# Designing a minibinder for the flagellar secretion chaperone FliS

The target is FliS from Alphaproteobacteria: MHMQAVKSYQKTSNQDFIQSASPEQVVHFLLSQLKSELNKLNSCIQNKDMSGKADSMTKVLMNIHVLGTSLDFEKGGVIATNLFQLYEHIRLVSIKASQENNHDILKSALTVASEIEDAWKSLIELSK

The starting binder is: DLIEALAEIFKELLEAFDLDSESRLEAAEALAGAIVILKREYENGEMSKEEAIEEFERIVEELLEALKEEEEEEEEEEEEE

Modelled complex:
């Protein structure tokens, strides 16, 4: 049940608009939040804000987990592998940037996150 | 532009499979990753525009078939309850 991760996130969110949102709106929010939290992580590393860094990193990893577990790969083959690799890239780069306190490393993660969101918006817009 | 062409392929094939809204959303999410990869291969000169379109078409068809099979399996399980 691919969408169960999104629905579980929805039920456990402390944000009222998430609890009442459609699955499409939740996916849109998660992709947008991933970008926002990556930018926050970048700023926290620059400013040596250790509490903010830990908070932003937690949210980045949670967003990736929810988005990634929506991908059941039994019949997805190469497609699923490629998308999983994109999320793995974001995850590993974020961890490395945090461990090394080097915000410049995050640039590739921000680019990939933005490209995924742009592609998704195009598909959703034309599918309606 | 390549992204628009790929998205149009998704729309056309999606109409043939009569998937529910959750399966359509799942497909869009999974295929967003495919678009990112194919666009990069095209921009890097590793793949022509025509090759990217053909590969995306194959990917979409395979994914939509898989999602339709999953929907039919879920319907059978619900009837057994």
């Amino acid at each position: 049940m691919h969408m169960q991760a999104v629905k579980s996130y929805q039920k456990t969110s402390n944000q009222d608009f998430i609890q009442s949102a459609s699955p499409e709106q939740v996916v849109h929010f998660l992709l947008s939040q991933l970008k926002s939290e990556l930018n926050k992580l970048n700023s926290c590393i620059q400013n040596k804000d250790m509490s903010g860094k830990a908070d932003s990193m937690t949210k980045v990893l949670m967003n990736i987990h929810v988005l990634g577990t929506s991908l059941d790969f039994e019949k997805g083959g190469v497609i699923a592998t490629n998308l999983f690799q994109l999320y793995e890239h974001i995850r590993l780069v974020s961890i490395k940037a945090s461990q090394e306190n080097n915000h410049d490393i995050l640039k590739s993660a921000l680019t990939v996150a933005s490209e995924i969101e742009d592609a998704w918006k195009s598909l959703i817009e034309l599918s309606k | 532009d390549l992204i628009e062409a790929l998205a149009e392929i998704f729309k056309e094939l999606l109409e043939a499979f009569d998937l529910d809204s959750e399966s359509r959303l799942e497909a869009a999410e999974a295929l967003a990753g495919a678009i990112v990869i194919l666009k990069r291969e095209y921009e890097n000169g590793e793949m022509s525009k025509e090759e990217a379109i053909e590969e995306f078409e194959r990917i979409v068809e395979e994914l939509l078939e898989a999602l339709k099979e999953e929907e039919e399996e879920e319907e059978e399980e619900e009837e057994e309850e």

Every structure and every change in binding described here comes from computation, not measurement.

## The binder's middle helix

Q: Is L25F predicted to make a stronger binder, a weaker binder, or no change?

A: A stronger binder. The binder's Leu25 lies against the target's Met3, Pro23, Glu24, Val27 and Trp120. Phenylalanine gives up Val27 but reaches Ile124, and its broad ring probably covers this largely nonpolar patch better. This mutant becomes the parent sequence.

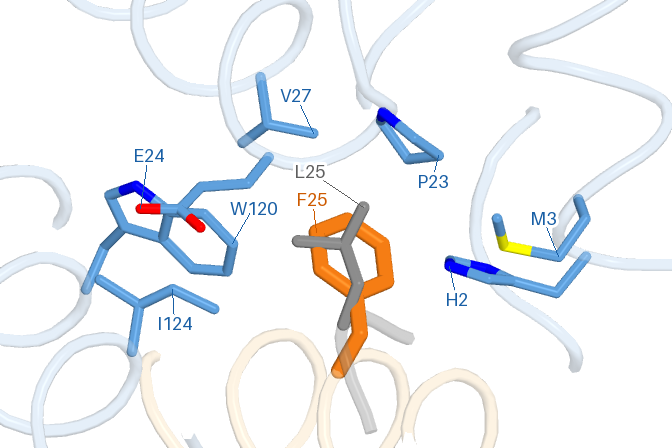
L25F, with the old side chain in gray, the new in orange, and target residues including Pro23, Trp120 and Ile124 in blue. Dashes in these pictures mark polar contacts in a single prediction; the description keeps to bonds found in a majority of the models.

Q: Does V36M favour or disfavour predicted binding?

A: It strongly disfavours it. Val36, on the middle helix, nestles against the target's Leu86, Glu115 and Ile116. With methionine, no reliable placement of the binder emerges, perhaps because the longer chain cannot fit. Valine stays.

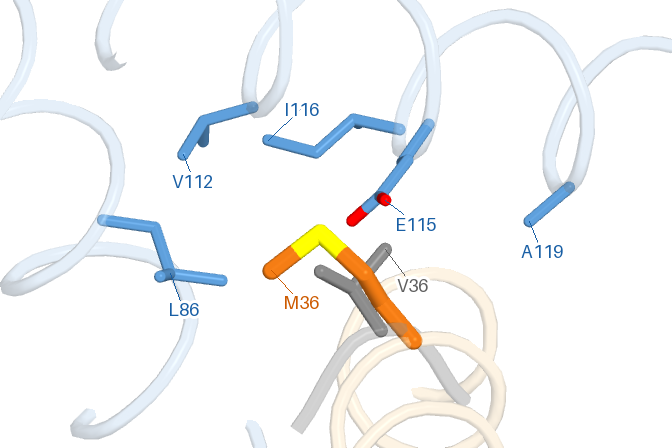
V36M beside the target's Leu86, Glu115 and Ile116.

Q: If you tried E26I/A30L, what outcome for binding would you anticipate?

A: A predicted improvement. The binder's Glu26 sits near the target's Asp72, another negative charge, whereas isoleucine is neutral and touches target His2. Ala30 meets only target Ile79, while leucine adds Gly76 and Ala80, and the binder shifts. Less repulsion or fuller packing could explain the gain. Both mutations join the parent sequence.

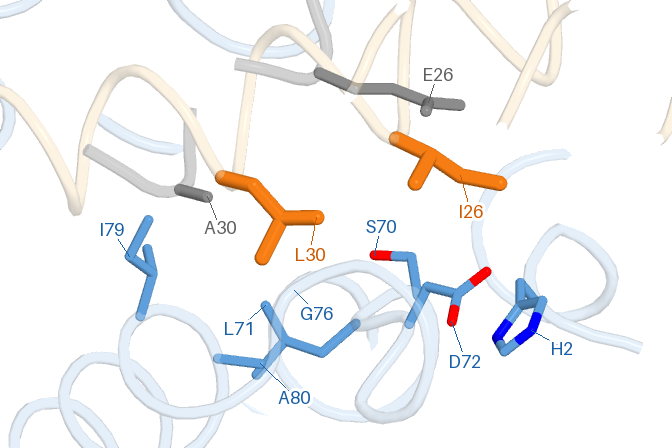
E26I/A30L with the target's His2, Asp72, Gly76, Ile79 and Ala80.

Q: Would you expect A28Q to destabilise the complex?

A: Yes, severely, in the prediction. The binder's Ala28 tucks against the target's Glu24, Val27 and Trp120. Glutamine touches Trp120 and Ile124 instead, and the binder moves. A longer, polar side chain seems ill suited to this close, mostly nonpolar spot, so alanine remains.

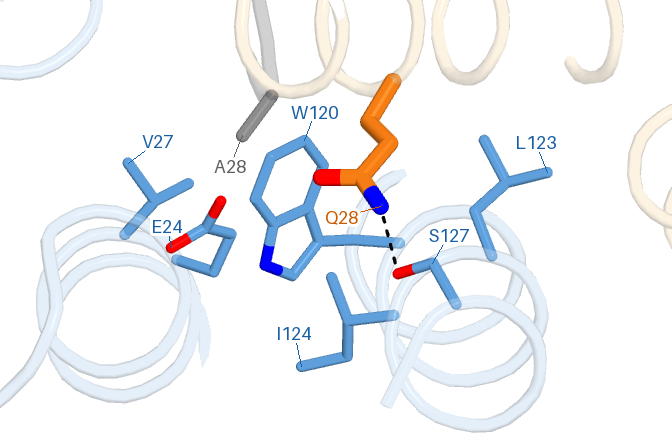
A28Q among the target's Glu24, Val27, Trp120 and Ile124.

## The outer helices and neighbouring sites

Q: Is the K49E/A66H mutant predicted to bind more strongly?

A: No, more weakly. Both sites lie on the binder's third helix. Position 49 makes no lasting target contact with either charge, and His66 touches the target's Lys75 just as alanine does. The binder shifts, but these contacts do not explain the decline. Neither mutation is kept.

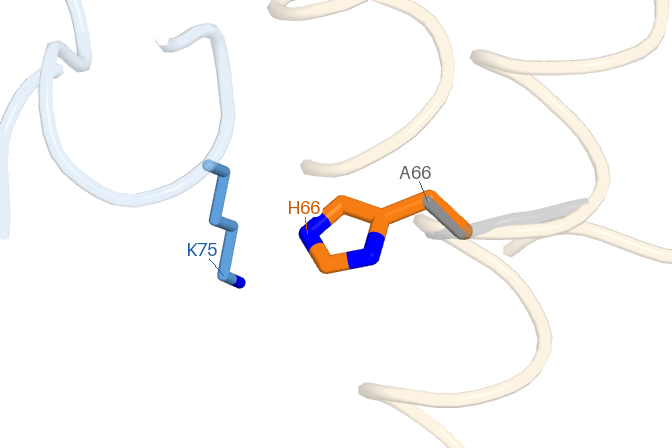
A66H near the target's Lys75, with the old binder overlaid on the new pose.

Q: Where does the prediction put K11R/A28F: stronger, weaker, or unchanged?

A: Much weaker. On the first helix, Arg11 touches the target's Leu126, where lysine touches Ser127. Phe28 loses target Val27 but adds Leu123, Ile124 and Ser127. More contacts need not mean a better fit: the ring may crowd this site, although the arginine could also be responsible. Both are dropped.

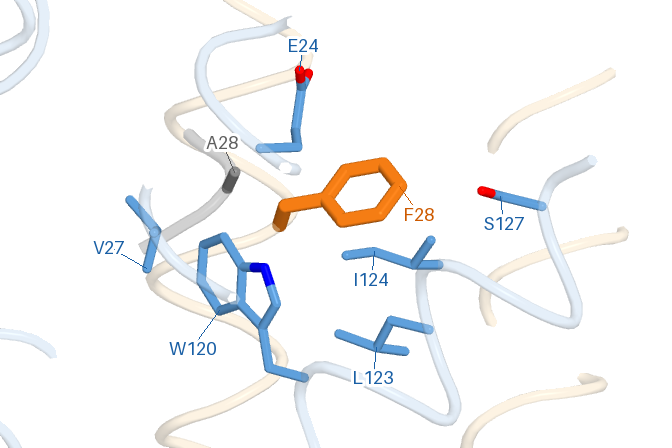
A28F against the target's Trp120, Leu123, Ile124 and Ser127.

Q: Is K11R/I26Y predicted to favour or disfavour binding?

A: It disfavours binding by a wide margin. Arg11 again trades the target's Ser127 for Leu126, while Tyr26 leaves target His2 for Asp72 and the binder is repositioned. Arginine is common to this mutant and the previous one, which makes it suspect without isolating it. The parent sequence stands.

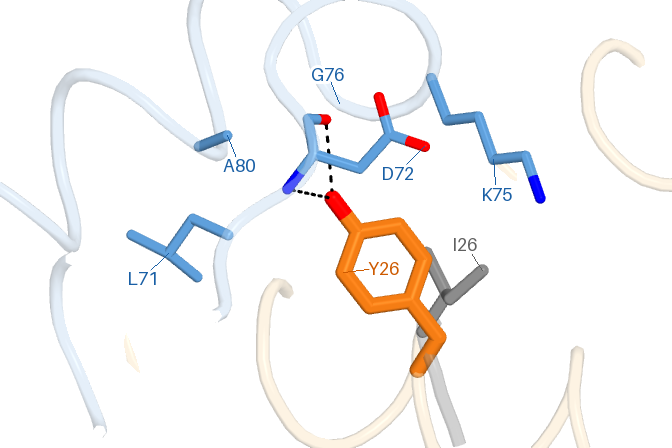
I26Y near the target's Leu71 and Asp72, with the old binder overlaid on the new pose.

Q: What would you anticipate for binding with L6I?

A: A steep predicted decline. Either side chain only grazes the target's Leu123, yet the binder's nearby Ala7 and Phe10 lose contacts. Isoleucine branches closer to the backbone and may disturb how the first helix sits. Leucine is retained.

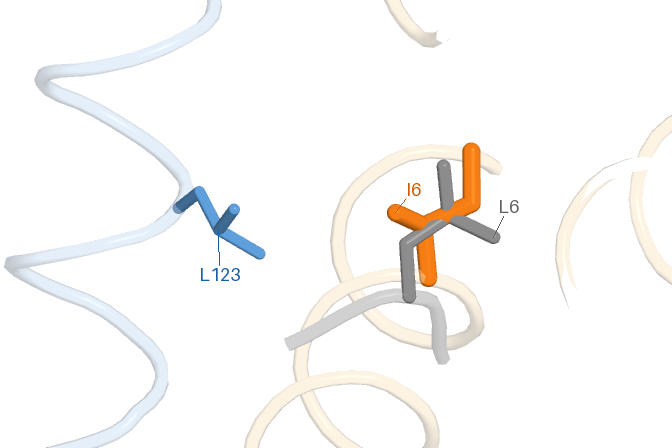
L6I beside the target's Leu123.

Q: Would F10M/L30Q be expected to destabilise the complex?

A: Yes, the modelled complex is far less stable. The binder's Phe10 spans the target's Glu24, Trp120 and Leu123, but methionine keeps only Leu123. Gln30 preserves leucine's contacts and adds a hydrogen bond to the backbone of target Ala80, and the binder shifts. That bond may not repay the lost ring or the cost of burying an amide. Neither mutation carries forward.

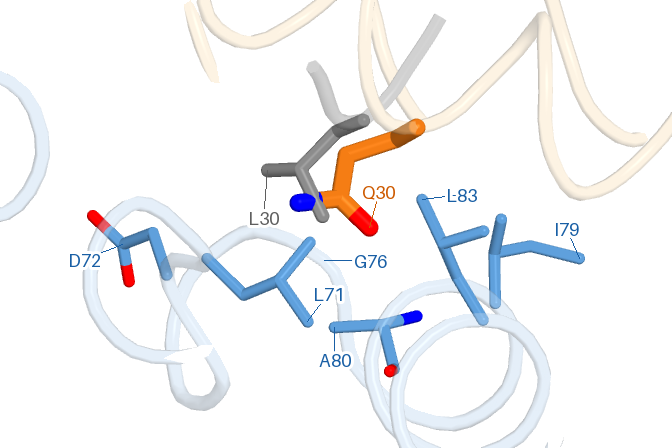
L30Q with the target's Gly76, Ile79 and Ala80.

Q: Is the E8L/E81Q mutant a stronger binder in the prediction?

A: Yes, stronger. Neither position 8, on the first helix, nor position 81, at the binder's tip, contacts the target steadily before or after. The binder resettles, with its Phe10 gaining the target's Leu126 and Ser127 while other first-helix contacts lapse. Removing two negative charges may help indirectly, but the cause is unclear. This mutant is the new parent sequence.

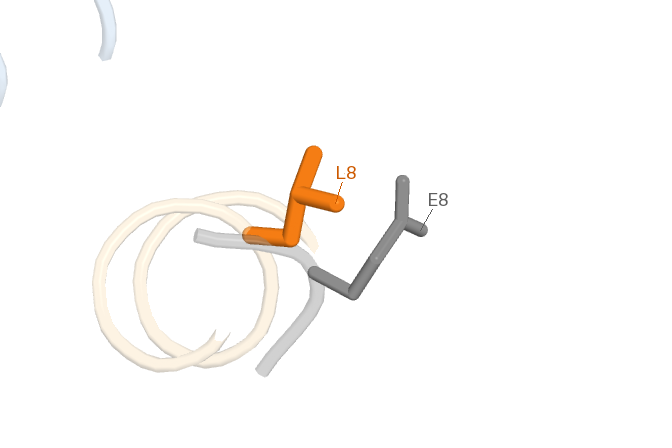
E8L, with the old binder overlaid on the new pose and no target residue close enough to show.

## Facing the target's last helix and Ala80

Q: Should R24L/L31P be classed as stronger, weaker, or unchanged in predicted binding?

A: Far weaker. The binder's Arg24 hydrogen-bonds to the backbone of target Ser127, and leucine loses that contact entirely. Position 31 only brushes target Leu123 either way, but proline lacks the backbone hydrogen a helix needs and may distort the middle helix. Either could be costly, and both are discarded.

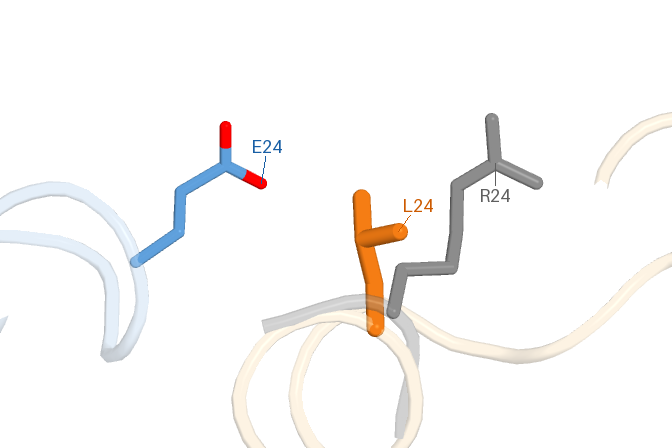
R24L near the target's Glu24, with the old binder overlaid on the new pose.

Q: Does A28Q/L30V help or hinder modelled binding?

A: It hinders it. In this parent sequence, Ala28 meets the target's Leu123 and Ile124, which glutamine exchanges for Trp120. Val30 touches target Gly76, Ile79 and Ala80, where leucine now touches only Ala80. Given its earlier result, glutamine is the likelier cause. The pair is not adopted.

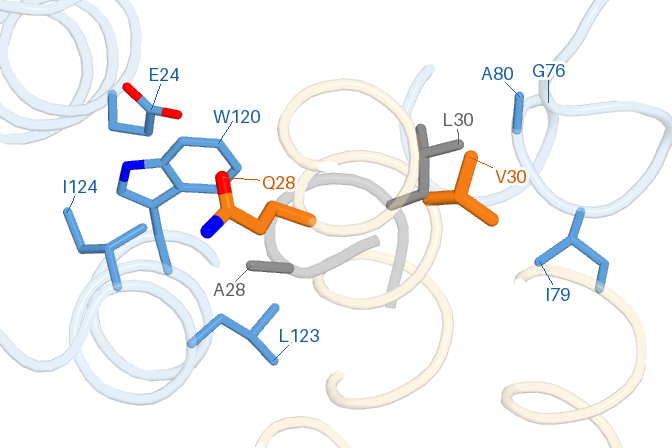
A28Q/L30V with the target's Ile79, Ala80, Trp120, Leu123 and Ile124.

Q: If you tried F10L/E70K, how would you expect binding to respond?

A: With a large predicted decline. Leu10 keeps the target's Leu123 and gains Trp120, but loses phenylalanine's hold on Leu126 and Ser127 as the binder moves. On the third helix, Lys70 still touches target Lys75, now placing positive beside positive. Lost packing and repulsion are both plausible, and the parent sequence is unchanged.

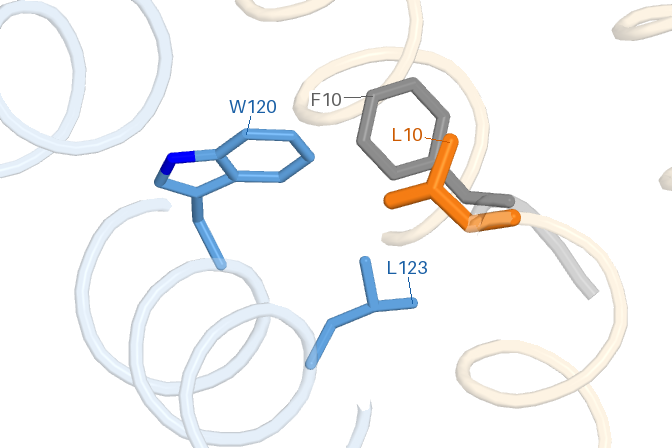
F10L by the target's Trp120 and Leu123, with the old binder overlaid on the new pose.

Q: Would you expect A28Q alone to destabilise the complex of the current parent sequence?

A: Yes, the prediction is much less favourable. Glutamine again swaps the target's Leu123 and Ile124 for Trp120, and the binder's Phe10, Leu14 and Arg24 all lose target Ser127. This supports a need for a small residue here. The drop exceeds that of A28Q/L30V, so valine may have softened it. Alanine stays.

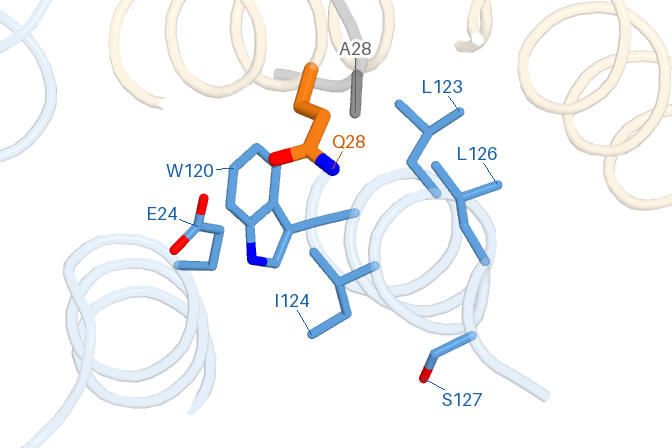
A28Q with the target's Trp120, Leu123, Ile124 and Ser127.

Q: Is the A32K/E70Q mutant predicted to be a stronger binder?

A: No, a far weaker one, with no dependable bound arrangement. The binder's Ala32 normally presses against the target's Ala119 and Trp120, where a long, charged lysine probably cannot fit. Gln70 also removes a negative charge beside target Lys75, so the effects cannot be separated. Neither is kept.

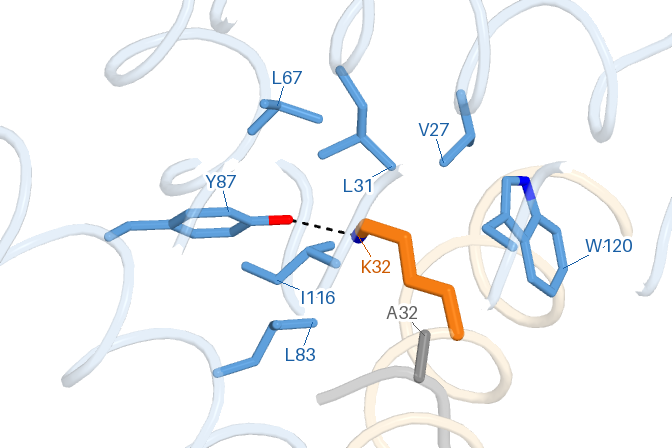
A32K among the target's Leu83, Tyr87, Ile116 and Trp120.

Q: Does L30M favour or disfavour binding in the model?

A: It markedly disfavours it. Methionine extends beyond the target's Ala80 to Leu71, Asp72 and Gly76, but the binder's Phe25 and Glu29 lose target Trp120. The extra reach may come at the expense of packing elsewhere on the middle helix. Leucine remains.

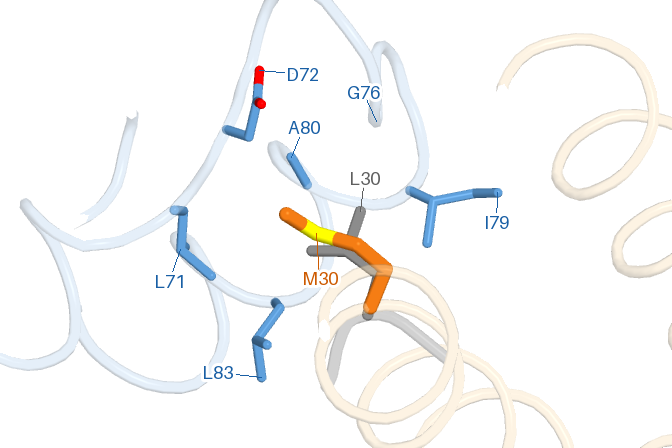
L30M with the target's Leu71, Asp72, Gly76 and Ala80.

Q: What outcome for binding would you anticipate from L30F/I37F?

A: A sharp predicted decline. Phe30 adds the target's Leu71 and Ile79, while Phe37 keeps target Asn82 but loses isoleucine's contact with Leu86. One or both rings may be too bulky for this face of the middle helix. The parent sequence is retained.

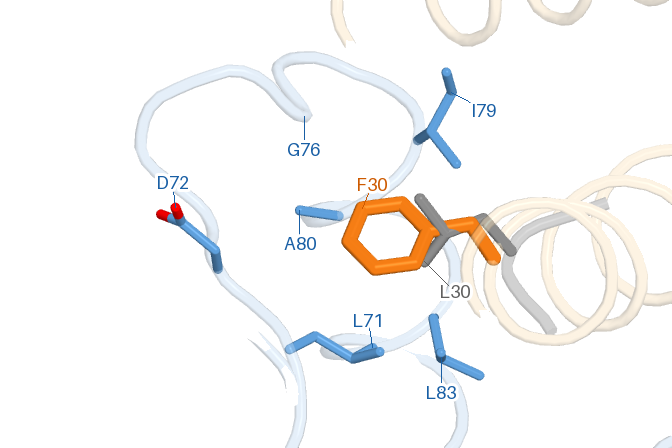
L30F with the target's Leu71, Ile79 and Ala80.

## The whole interface

The best design carries L25F, E26I/A30L and E8L/E81Q. It is predicted to bind far better than the start, with a confidently modelled interface.

Its sequence is: DLIEALALIFKELLEAFDLDSESRFIAAELLAGAIVILKREYENGEMSKEEAIEEFERIVEELLEALKEEEEEEEEEEEEQ

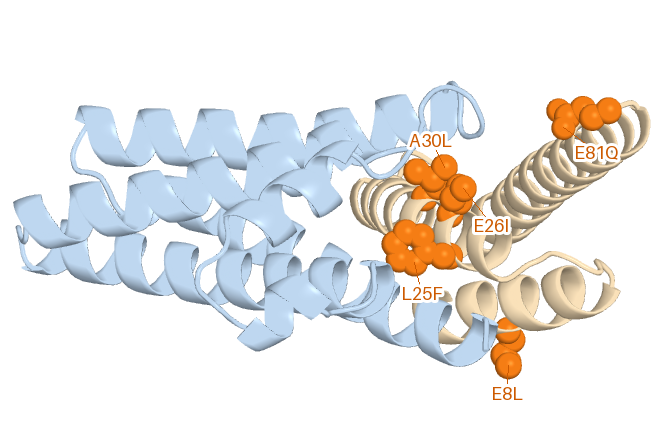
The final complex, with the target in pale blue, the binder in pale orange and side chains that differ from the start as orange spheres.

The predictions favour a closely fitted, mostly nonpolar middle helix. That means an aromatic Phe25 by the target's Pro23 and Trp120, small alanines at binder positions 28 and 32 against the target's last helix, and compact Val36 and Ile37 by target Leu86. Leu30 and an uncharged Ile26 are favoured as a pair near the target's Ala80 and Asp72.

Around this core, the binder's Phe10 covers target Leu123, Leu126 and Ser127, and Arg24 bonds to the Ser127 backbone, though neither is tested alone. Binder Ile59 and Leu63 rest on target Ile79, and salt bridges join binder Lys39 to target Glu115 and binder Glu74 to target Lys75.

The clearest things to avoid, by these predictions, are glutamine at binder position 28, methionine at 30 or 36, and isoleucine at 6. Paired mutants also caution against lysine at 32, proline in the middle helix and a positive charge beside the target's Lys75. Extra contacts appear useful only when the surrounding packing can accommodate them.